A protein surface that mixes acidic side chains, small nonpolar patches and the edge of a strand poses an awkward problem: a binder must replace the water around these groups with partners that suit each one. Such a site is found on caffeoyl-CoA O-methyltransferase from Acidimicrobiales, the target here of a 67-residue minibinder. All structures and outcomes below are computational predictions, and none has been checked by experiment.

Target sequence: MRWIQMDDSVFEYVQRHANPSHDPVSEQLAATTQERWADRAGMNIGPDQGHFLEMMVAITGAELVVEVGTFTGMSALWMARALPEHGRMVCFDITDQYLDIATEAWDAAGVTDRIEMVIGPAADRIAEYDFDRPIDLAFVDADKPGYQSYLDLLLPRLSDRGVIVVDNVLWSGAVVGDEAQDESTVALRAFNDGVAERDDVVAVMLPIGDGVTMIRRR

Starting binder: GRRIRLIQKNRFPFRVDGKDYELGVFLYRIRDDDSDEDEYTLLLFLRNLDNGKVVFRFRFTFRRRRR

Backbone model:
């Protein structure tokens, strides 16, 4: 077997060996999300993906980061902390109902003034938004049927070395084979196949969290 | 589209009955490029500094014509 199977003990080992291995701000945000929105708390990225995103911002030197799907602000928290002083994020979400939870966490991290939210259907809002510079990093973590549209809207606006990171591409393994036929799984299979087949991108899928695909223009 | 940005924040530390608190006040502007009005959302958080817990949260939204 060339792959280890991820279980709780392996995951905990990985998290204990992150540096830092504890992040009080993100831990408090997760707790507040569980307390106030328990039925949706699973939408937050885990600390493994959080560390990954923070590292991506740092190593790319990203000055403009875009996010599609903000929720209570967990991924924005991780990414905005790694921005240079003049860097900023533009976060797209259908709703602002979680703004108070997100603000609590963003303020604790000192990043609230780096973040702009744009409310409405993300495809429409991205298409009309005037990005006054190229996008260095984009994170897509929203409705799965929309993934293809978001990719198509973001690709032409990437900087020369810009990267799009797409979350949940493994969907707990449901994408493997053809047995699962719910709308999200079908959409993710089609998206993954399309990314693999197109000749205008370079892409790699990594089994971090629920799977991420990194995409850049060829 | 409706753009939300933090335009002001203030913090007011104080002490009551030997316990330390902080009132955080945050003002967001919600701007719609197709409107001559802005929306504003005021957030208040009262935090007990001894344990870090937020003990009071308040959210209020209002509109104002842009000059």
């Amino acid at each position: 077997m060339r792959w280890i199977q991820m279980d709780d003990s392996v995951f905990e080992y990985v998290q204990r060996h992150a540096n830092p291995s504890h992040d009080p701000v993100s831990e408090q945000l997760a707790a507040t999300t569980q307390e106030r929105w328990a039925d949706r708390a699973g939408m937050n990225i885990g600390p493994d993906q959080g560390h990954f995103l923070e590292m991506m911002v740092a190593i790319t030197g990203a000055e403009l980061v875009v996010e599609v799907g903000t929720f209570t602000g967990m991924s924005a928290l991780w990414m905005a902390r790694a921005l240079p002083e003049h860097g900023r994020m533009v976060c797209f979400d259908i709703t602002d109902q979680y703004l108070d939870i997100a603000t609590e966490a963003w303020d604790a991290a000192g990043v609230t003034d780096r973040i702009e939210m744009v409310i409405g259907p993300a495809a429409d809002r991205i298409a009309e938004y005037d990005f006054d510079r190229p996008i260095d990093l984009a994170f897509v973590d929203a409705d799965k049927p929309g993934y293809q549209s978001y990719l198509d809207l973001l690709l032409p606006r990437l900087s020369d070395r810009g990267v799009i990171v797409v979350d949940n591409v493994l969907w707990s393994g449901a994408v493997v084979g053809d047995e699962a036929q719910d709308e999200s799984t079908v959409a993710l299979r089609a998206f993954n196949d399309g990314v693999a087949e197109r000749d205008d991108v370079v892409a790699v899928m990594l089994p971090i969290g629920d799977g991420v695909t990194m995409i850049r223009r060829r | 589209g409706r753009r939300i940005r933090l335009i002001q924040k203030n913090r007011f530390p104080f002490r009551v009955d030997g316990k330390d608190y902080e009132l955080g006040v945050f003002l967001y502007r919600i701007r719609d490029d197709d409107s001559d009005e802005d929306e504003y959302t005021l957030l208040l958080f009262l935090r007990n500094l001894d344990n870090g817990k937020v003990v009071f949260r308040f959210r209020f939204t209002f509109r104002r014509r842009r000059r």

Initially, the binder's first strand pairs with the target's backbone at Met117 and Ile119. Its other strands face a target helix bearing Leu99, Thr103, Glu104 and Asp107. Each round alters the best design so far, called the working design, and is compared with it.

Round 1 makes Y28W/F45L, and predicted binding is improved. On the binder's second strand, Trp28 retains tyrosine's contact with target Leu99 and hydrogen bond to Thr103, while its larger ring also reaches Trp106 and Thr112. On the third strand, Leu45 still meets target Thr103 and Glu104 but gives up Asp100. Either change could be responsible, and both are kept.

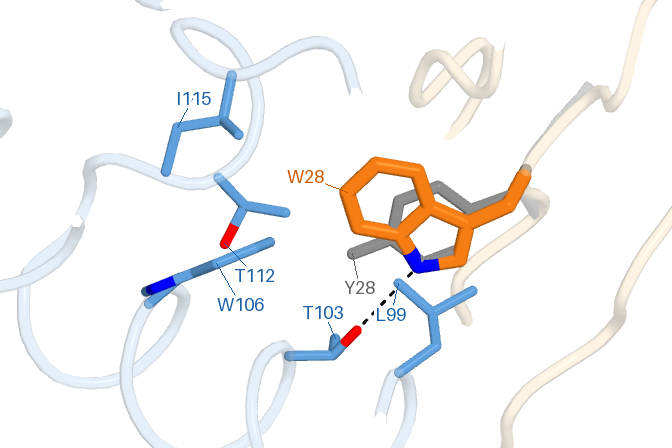
Y28W, with the old side chain gray, the new one orange, and target Leu99, Thr103, Trp106, Thr112 and Ile115 blue. The close-ups each come from a single predicted structure, whose polar contacts are dashed; only those that persist from model to model count as bonds in the text.

With F26I in round 2, the modelled interface improves. Isoleucine rests against target Thr103 and Asp107, as phenylalanine did from this second-strand position. Elsewhere, binder Arg2 gains a salt bridge to target Asp96 and binder Leu6 reaches target Thr103, while a few other first-strand contacts lapse. The smaller side chain may let the sheet settle differently against the helix. Ile26 is carried forward.

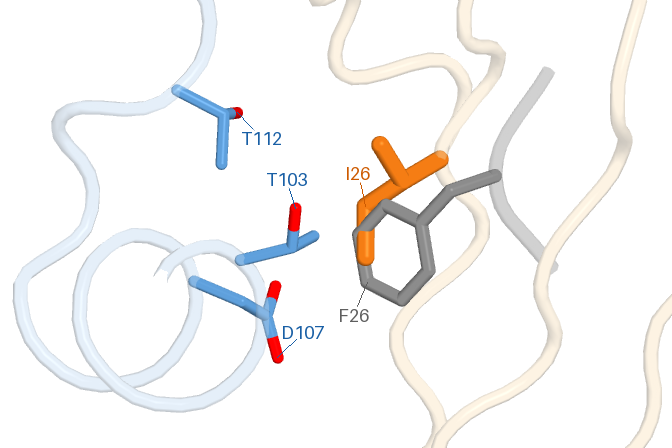
F26I beside target Thr103, Asp107 and Thr112.

Round 3 tries L6I, which ranks far lower. On the first strand, Leu6 nestles among target Thr103, Trp106, Thr112 and Ile115 and makes a backbone hydrogen bond with Ile115. The variant cannot be placed reliably, so its contacts are unknown. Isoleucine branches closer to the backbone than leucine and may fit this patch poorly. Leu6 stays.

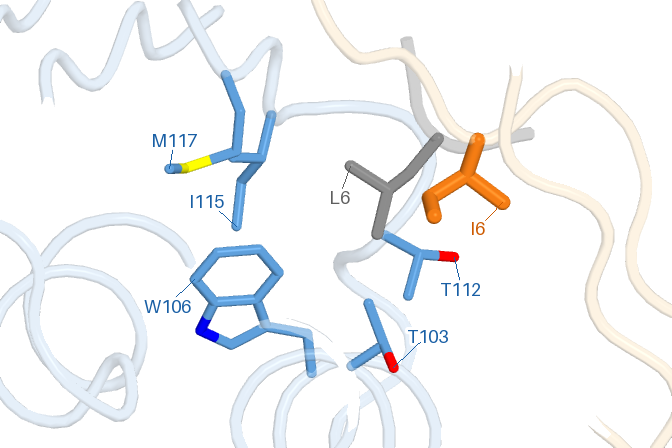
L6I among target Thr103, Trp106, Thr112 and Ile115.

In round 4, G52N/R57V greatly reduces predicted binding. The binder's loop residue Gly52 only grazes target Gln28, whereas Arg57, on its fourth strand, forms a salt bridge with target Glu104. No dependable arrangement emerges for the variant. Valine cannot pair with a carboxylate, but replacing a flexible glycine could also matter. Both changes are dropped.

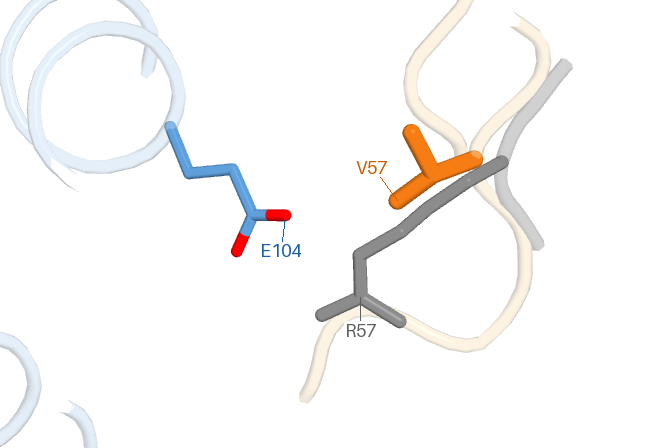
R57V near target Glu104, with the variant overlaid on the earlier pose.

Round 5 introduces R11L/R47F and yields a much poorer predicted binder. Both arginines, on the first and third strands, form salt bridges with target Asp107 and donate hydrogen bonds to the helix backbone. Nonpolar side chains can do neither, which plausibly explains why the variant has no clear docking position. The arginines remain.

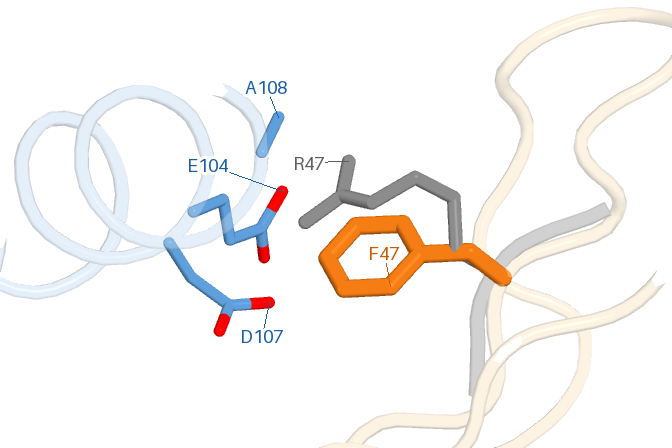
R47F overlaid on the earlier pose, beside target Glu104, Asp107 and Ala108.

Q8P, in round 6, ranks far lower. The binder's first-strand Gln8 hydrogen-bonds to target Thr112 and, through its backbone, to Asp113. Proline lacks both a polar side chain and a backbone NH, and this version of the binder apparently cannot accommodate it, since its placement becomes uncertain. The working design is unchanged.

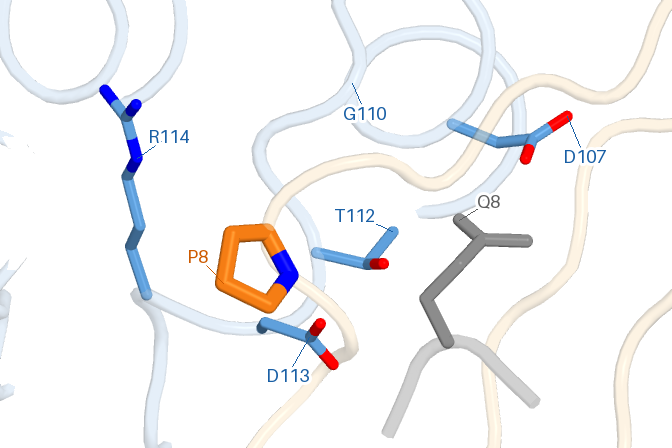
Q8P overlaid on the earlier pose, near target Asp107, Thr112 and Asp113.

Round 7 combines R2K/K9L/K53R/T61S, and the result is a better predicted binder. Lys2 preserves the salt bridge to target Asp96 and the backbone pairing with Ile119, and now also leans against Ile119. In a binder loop, Arg53 forms a salt bridge with target Glu35, where lysine merely brushed Gln28. Binder positions 9 and 61 make no lasting contact before or after, and Ile4 loses its packing against target Met117. The new charge pair is a plausible contributor, though it is not tested alone. All four changes enter the working design.

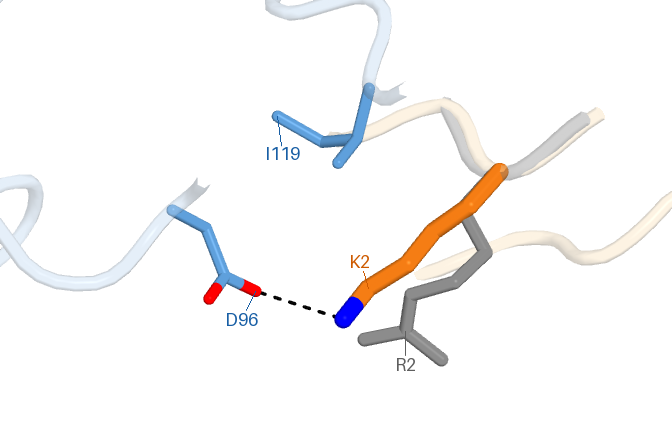
R2K beside target Asp96 and Ile119.

Round 8 tests R11Q alone, and predicted binding is sharply reduced. Arg11 engages both the carboxylate and the backbone of target Asp107, while the glutamine variant finds no convincing pose. Glutamine can still donate hydrogen bonds, so arginine's charge or reach seems to be what matters. Arg11 is retained.

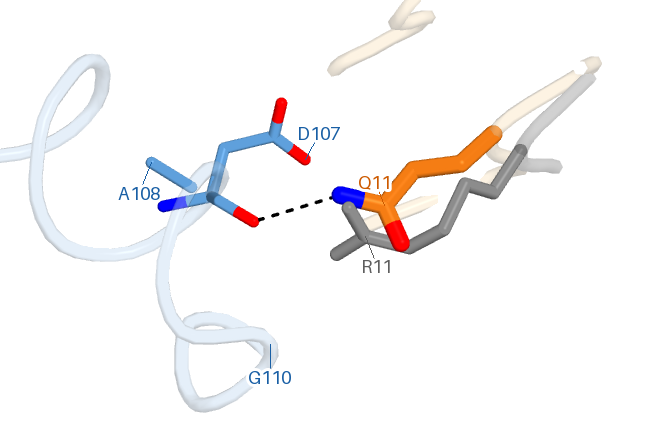
R11Q near target Asp107, Ala108 and Gly110.

In round 9, K2R/R3V/R11Y/R59W ranks far lower. It removes the charges that link binder Arg3 to target Glu116 and binder Arg11 to target Asp107, and no trustworthy complex results. Position 2 has already tolerated arginine, and the binder's Arg59 hardly meets target Asp100. Given round 8, losing Arg11 may be explanation enough, so little can be concluded about the other changes. None is kept.

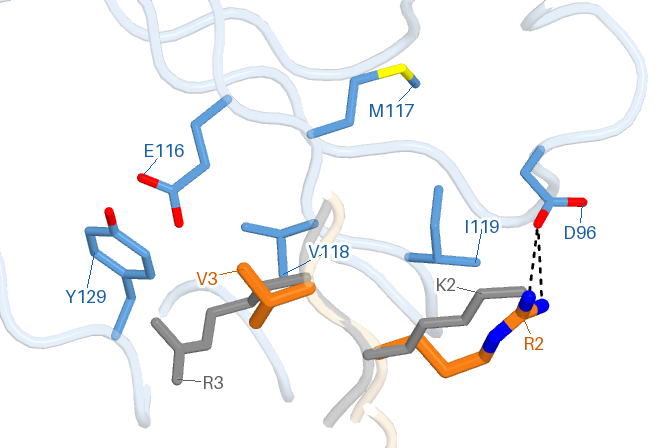
K2R/R3V with target Asp96, Glu116, Val118, Ile119 and Tyr129.

With L6V/N51Q/R53Y/R59W in round 10, the modelled interface deteriorates. The shorter Val6 touches target Thr112 and Asp113 but loses leucine's contacts with Thr103, Trp106 and Ile115. In the binder's loop, Tyr53 forfeits the salt bridge to target Glu35, and Gln51 loses a faint contact with target Gln28. Binder Trp59 gains packing against target Leu99 and Asp100, but the gains apparently do not offset the losses. The set is discarded.

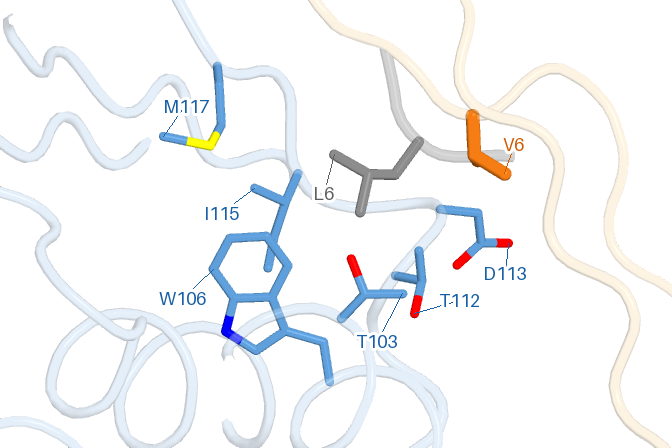
L6V among target Thr103, Trp106, Thr112, Asp113 and Ile115.

Round 11 makes R5A, a far poorer predicted binder. On the first strand, Arg5 only skims target Asp113, Ile115 and Glu116, yet the alanine variant cannot be positioned with confidence. These light contacts do not explain so large an effect. Arg5 stays.

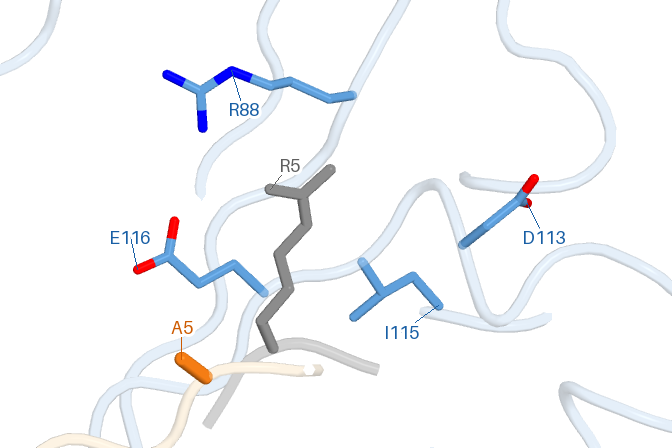
R5A near target Arg88, Asp113, Ile115 and Glu116.

I26T follows in round 12, and predicted binding is strongly reduced. Where isoleucine rests against target Asp107, threonine hydrogen-bonds to it and touches Thr103. Meanwhile, binder Arg11 loses its salt bridge to that aspartate, and binder Leu6 and Gln8 lose hydrogen bonds to target Ile115 and Thr112, respectively. A new polar contact can apparently cost more nearby than it gains. Ile26 remains.

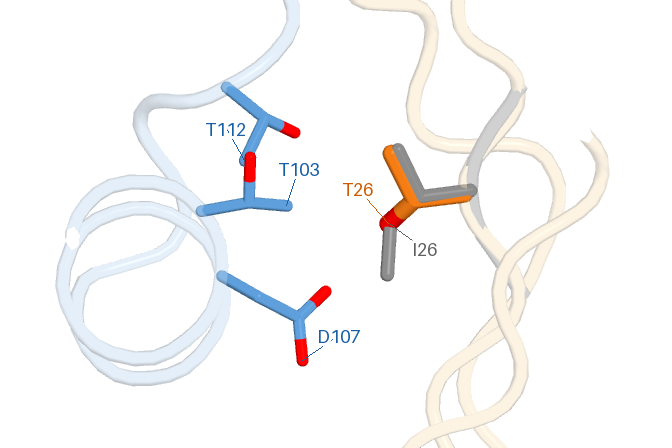
I26T beside target Thr103, Asp107 and Thr112.

Round 13 repeats Q8P, and this time it ranks higher. Pro8 lies against target Asp113 in place of glutamine's hydrogen bonds, while binder Leu6 loses its contacts with target Ile115. This exchange does not obviously explain the gain. Only R2K/K9L/K53R/T61S, which includes the neighbouring position, separates this variant from that of round 6, suggesting that proline's effect depends on the surrounding sequence. Pro8 is adopted.

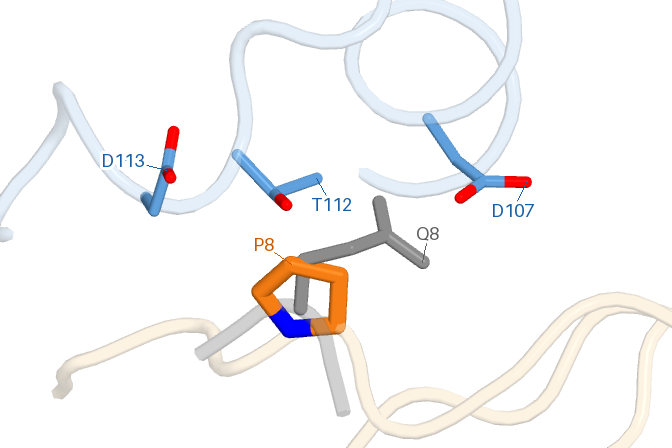
Q8P beside target Asp107, Thr112 and Asp113.

In round 14, G24S improves the modelled interface. Glycine makes no persistent contact from this second-strand position, whereas serine hydrogen-bonds to target Asp107, and binder Ile26 regains target Thr103. Unlike Thr26, this hydroxyl joins the aspartate while the binder's Arg11 salt bridge survives, which may explain the different outcome. Ser24 joins the working design.

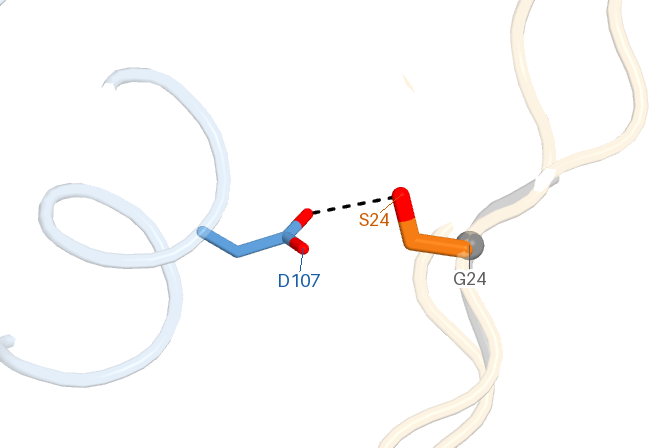
G24S next to target Asp107.

Round 15 pairs R5S/L6H, and the variant ranks far lower. Ser5 removes a positive charge near target Arg88 but has only a glancing contact with Glu116, against which arginine packs. His6 still meets target Trp106 and Thr112 and adds hydrogen bonds to Thr103 and the Ile115 backbone. Burying a polar ring may be costly, although round 11 suggests that losing Arg5 could also account for the drop. Neither change is kept.

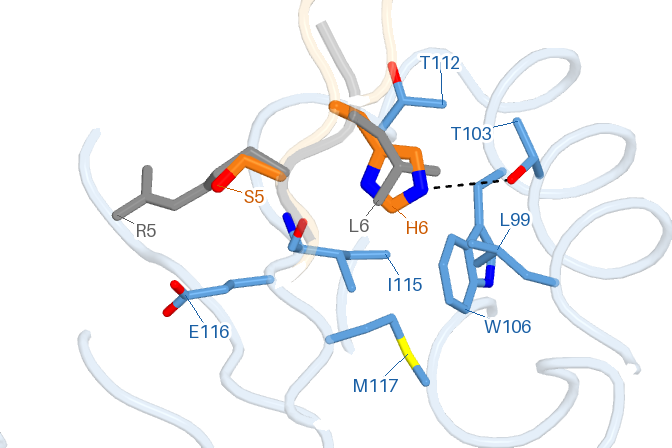
R5S/L6H with target Thr103, Trp106, Thr112, Ile115 and Glu116.

The best design overall is the one from round 14, carrying R2K/Q8P/K9L/G24S/F26I/Y28W/F45L/K53R/T61S. It ranks far above the starting binder, and its interface is predicted with confidence.

Final binder: GKRIRLIPLNRFPFRVDGKDYELSVILWRIRDDDSDEDEYTLLLLLRNLDNGRVVFRFRFSFRRRRR

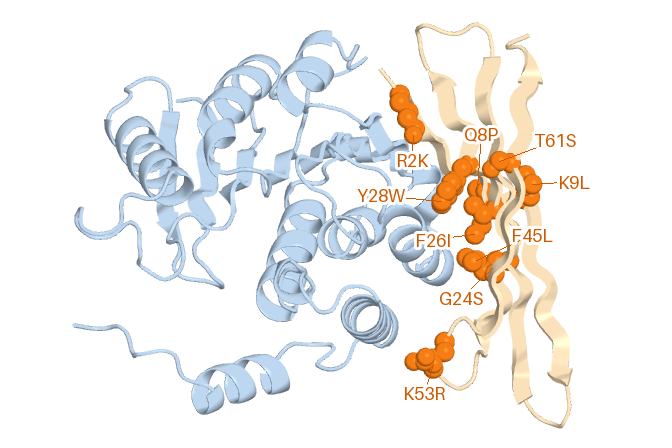
The final complex, with the target pale blue, the binder pale orange and side chains that differ from the start as orange spheres.

The predictions favor a binder whose first strand pairs with target Met117 and Ile119 and whose nonpolar side chains cover the helix around Thr103. Leucine suits binder position 6 and isoleucine position 26, while Trp28 and Leu45 are favored as a pair. Around them, positive side chains meet the target's acids: binder Lys2, Arg3, Arg53 and Arg57 pair with target Asp96, Glu116, Glu35 and Glu104, respectively. Target Asp107 is a polar hub, engaged by binder Arg11, Arg47 and the small hydroxyl side chain of Ser24.

The predictions disfavor neutral replacements for the binder's interface arginines, most clearly Arg11 and even the lightly engaged Arg5. They also argue against branching next to the backbone at position 6 and against trading nonpolar packing for a hydrogen bond at position 26. Proline at position 8 is favored only in the later sequence, so it should not be assumed to transfer to another design.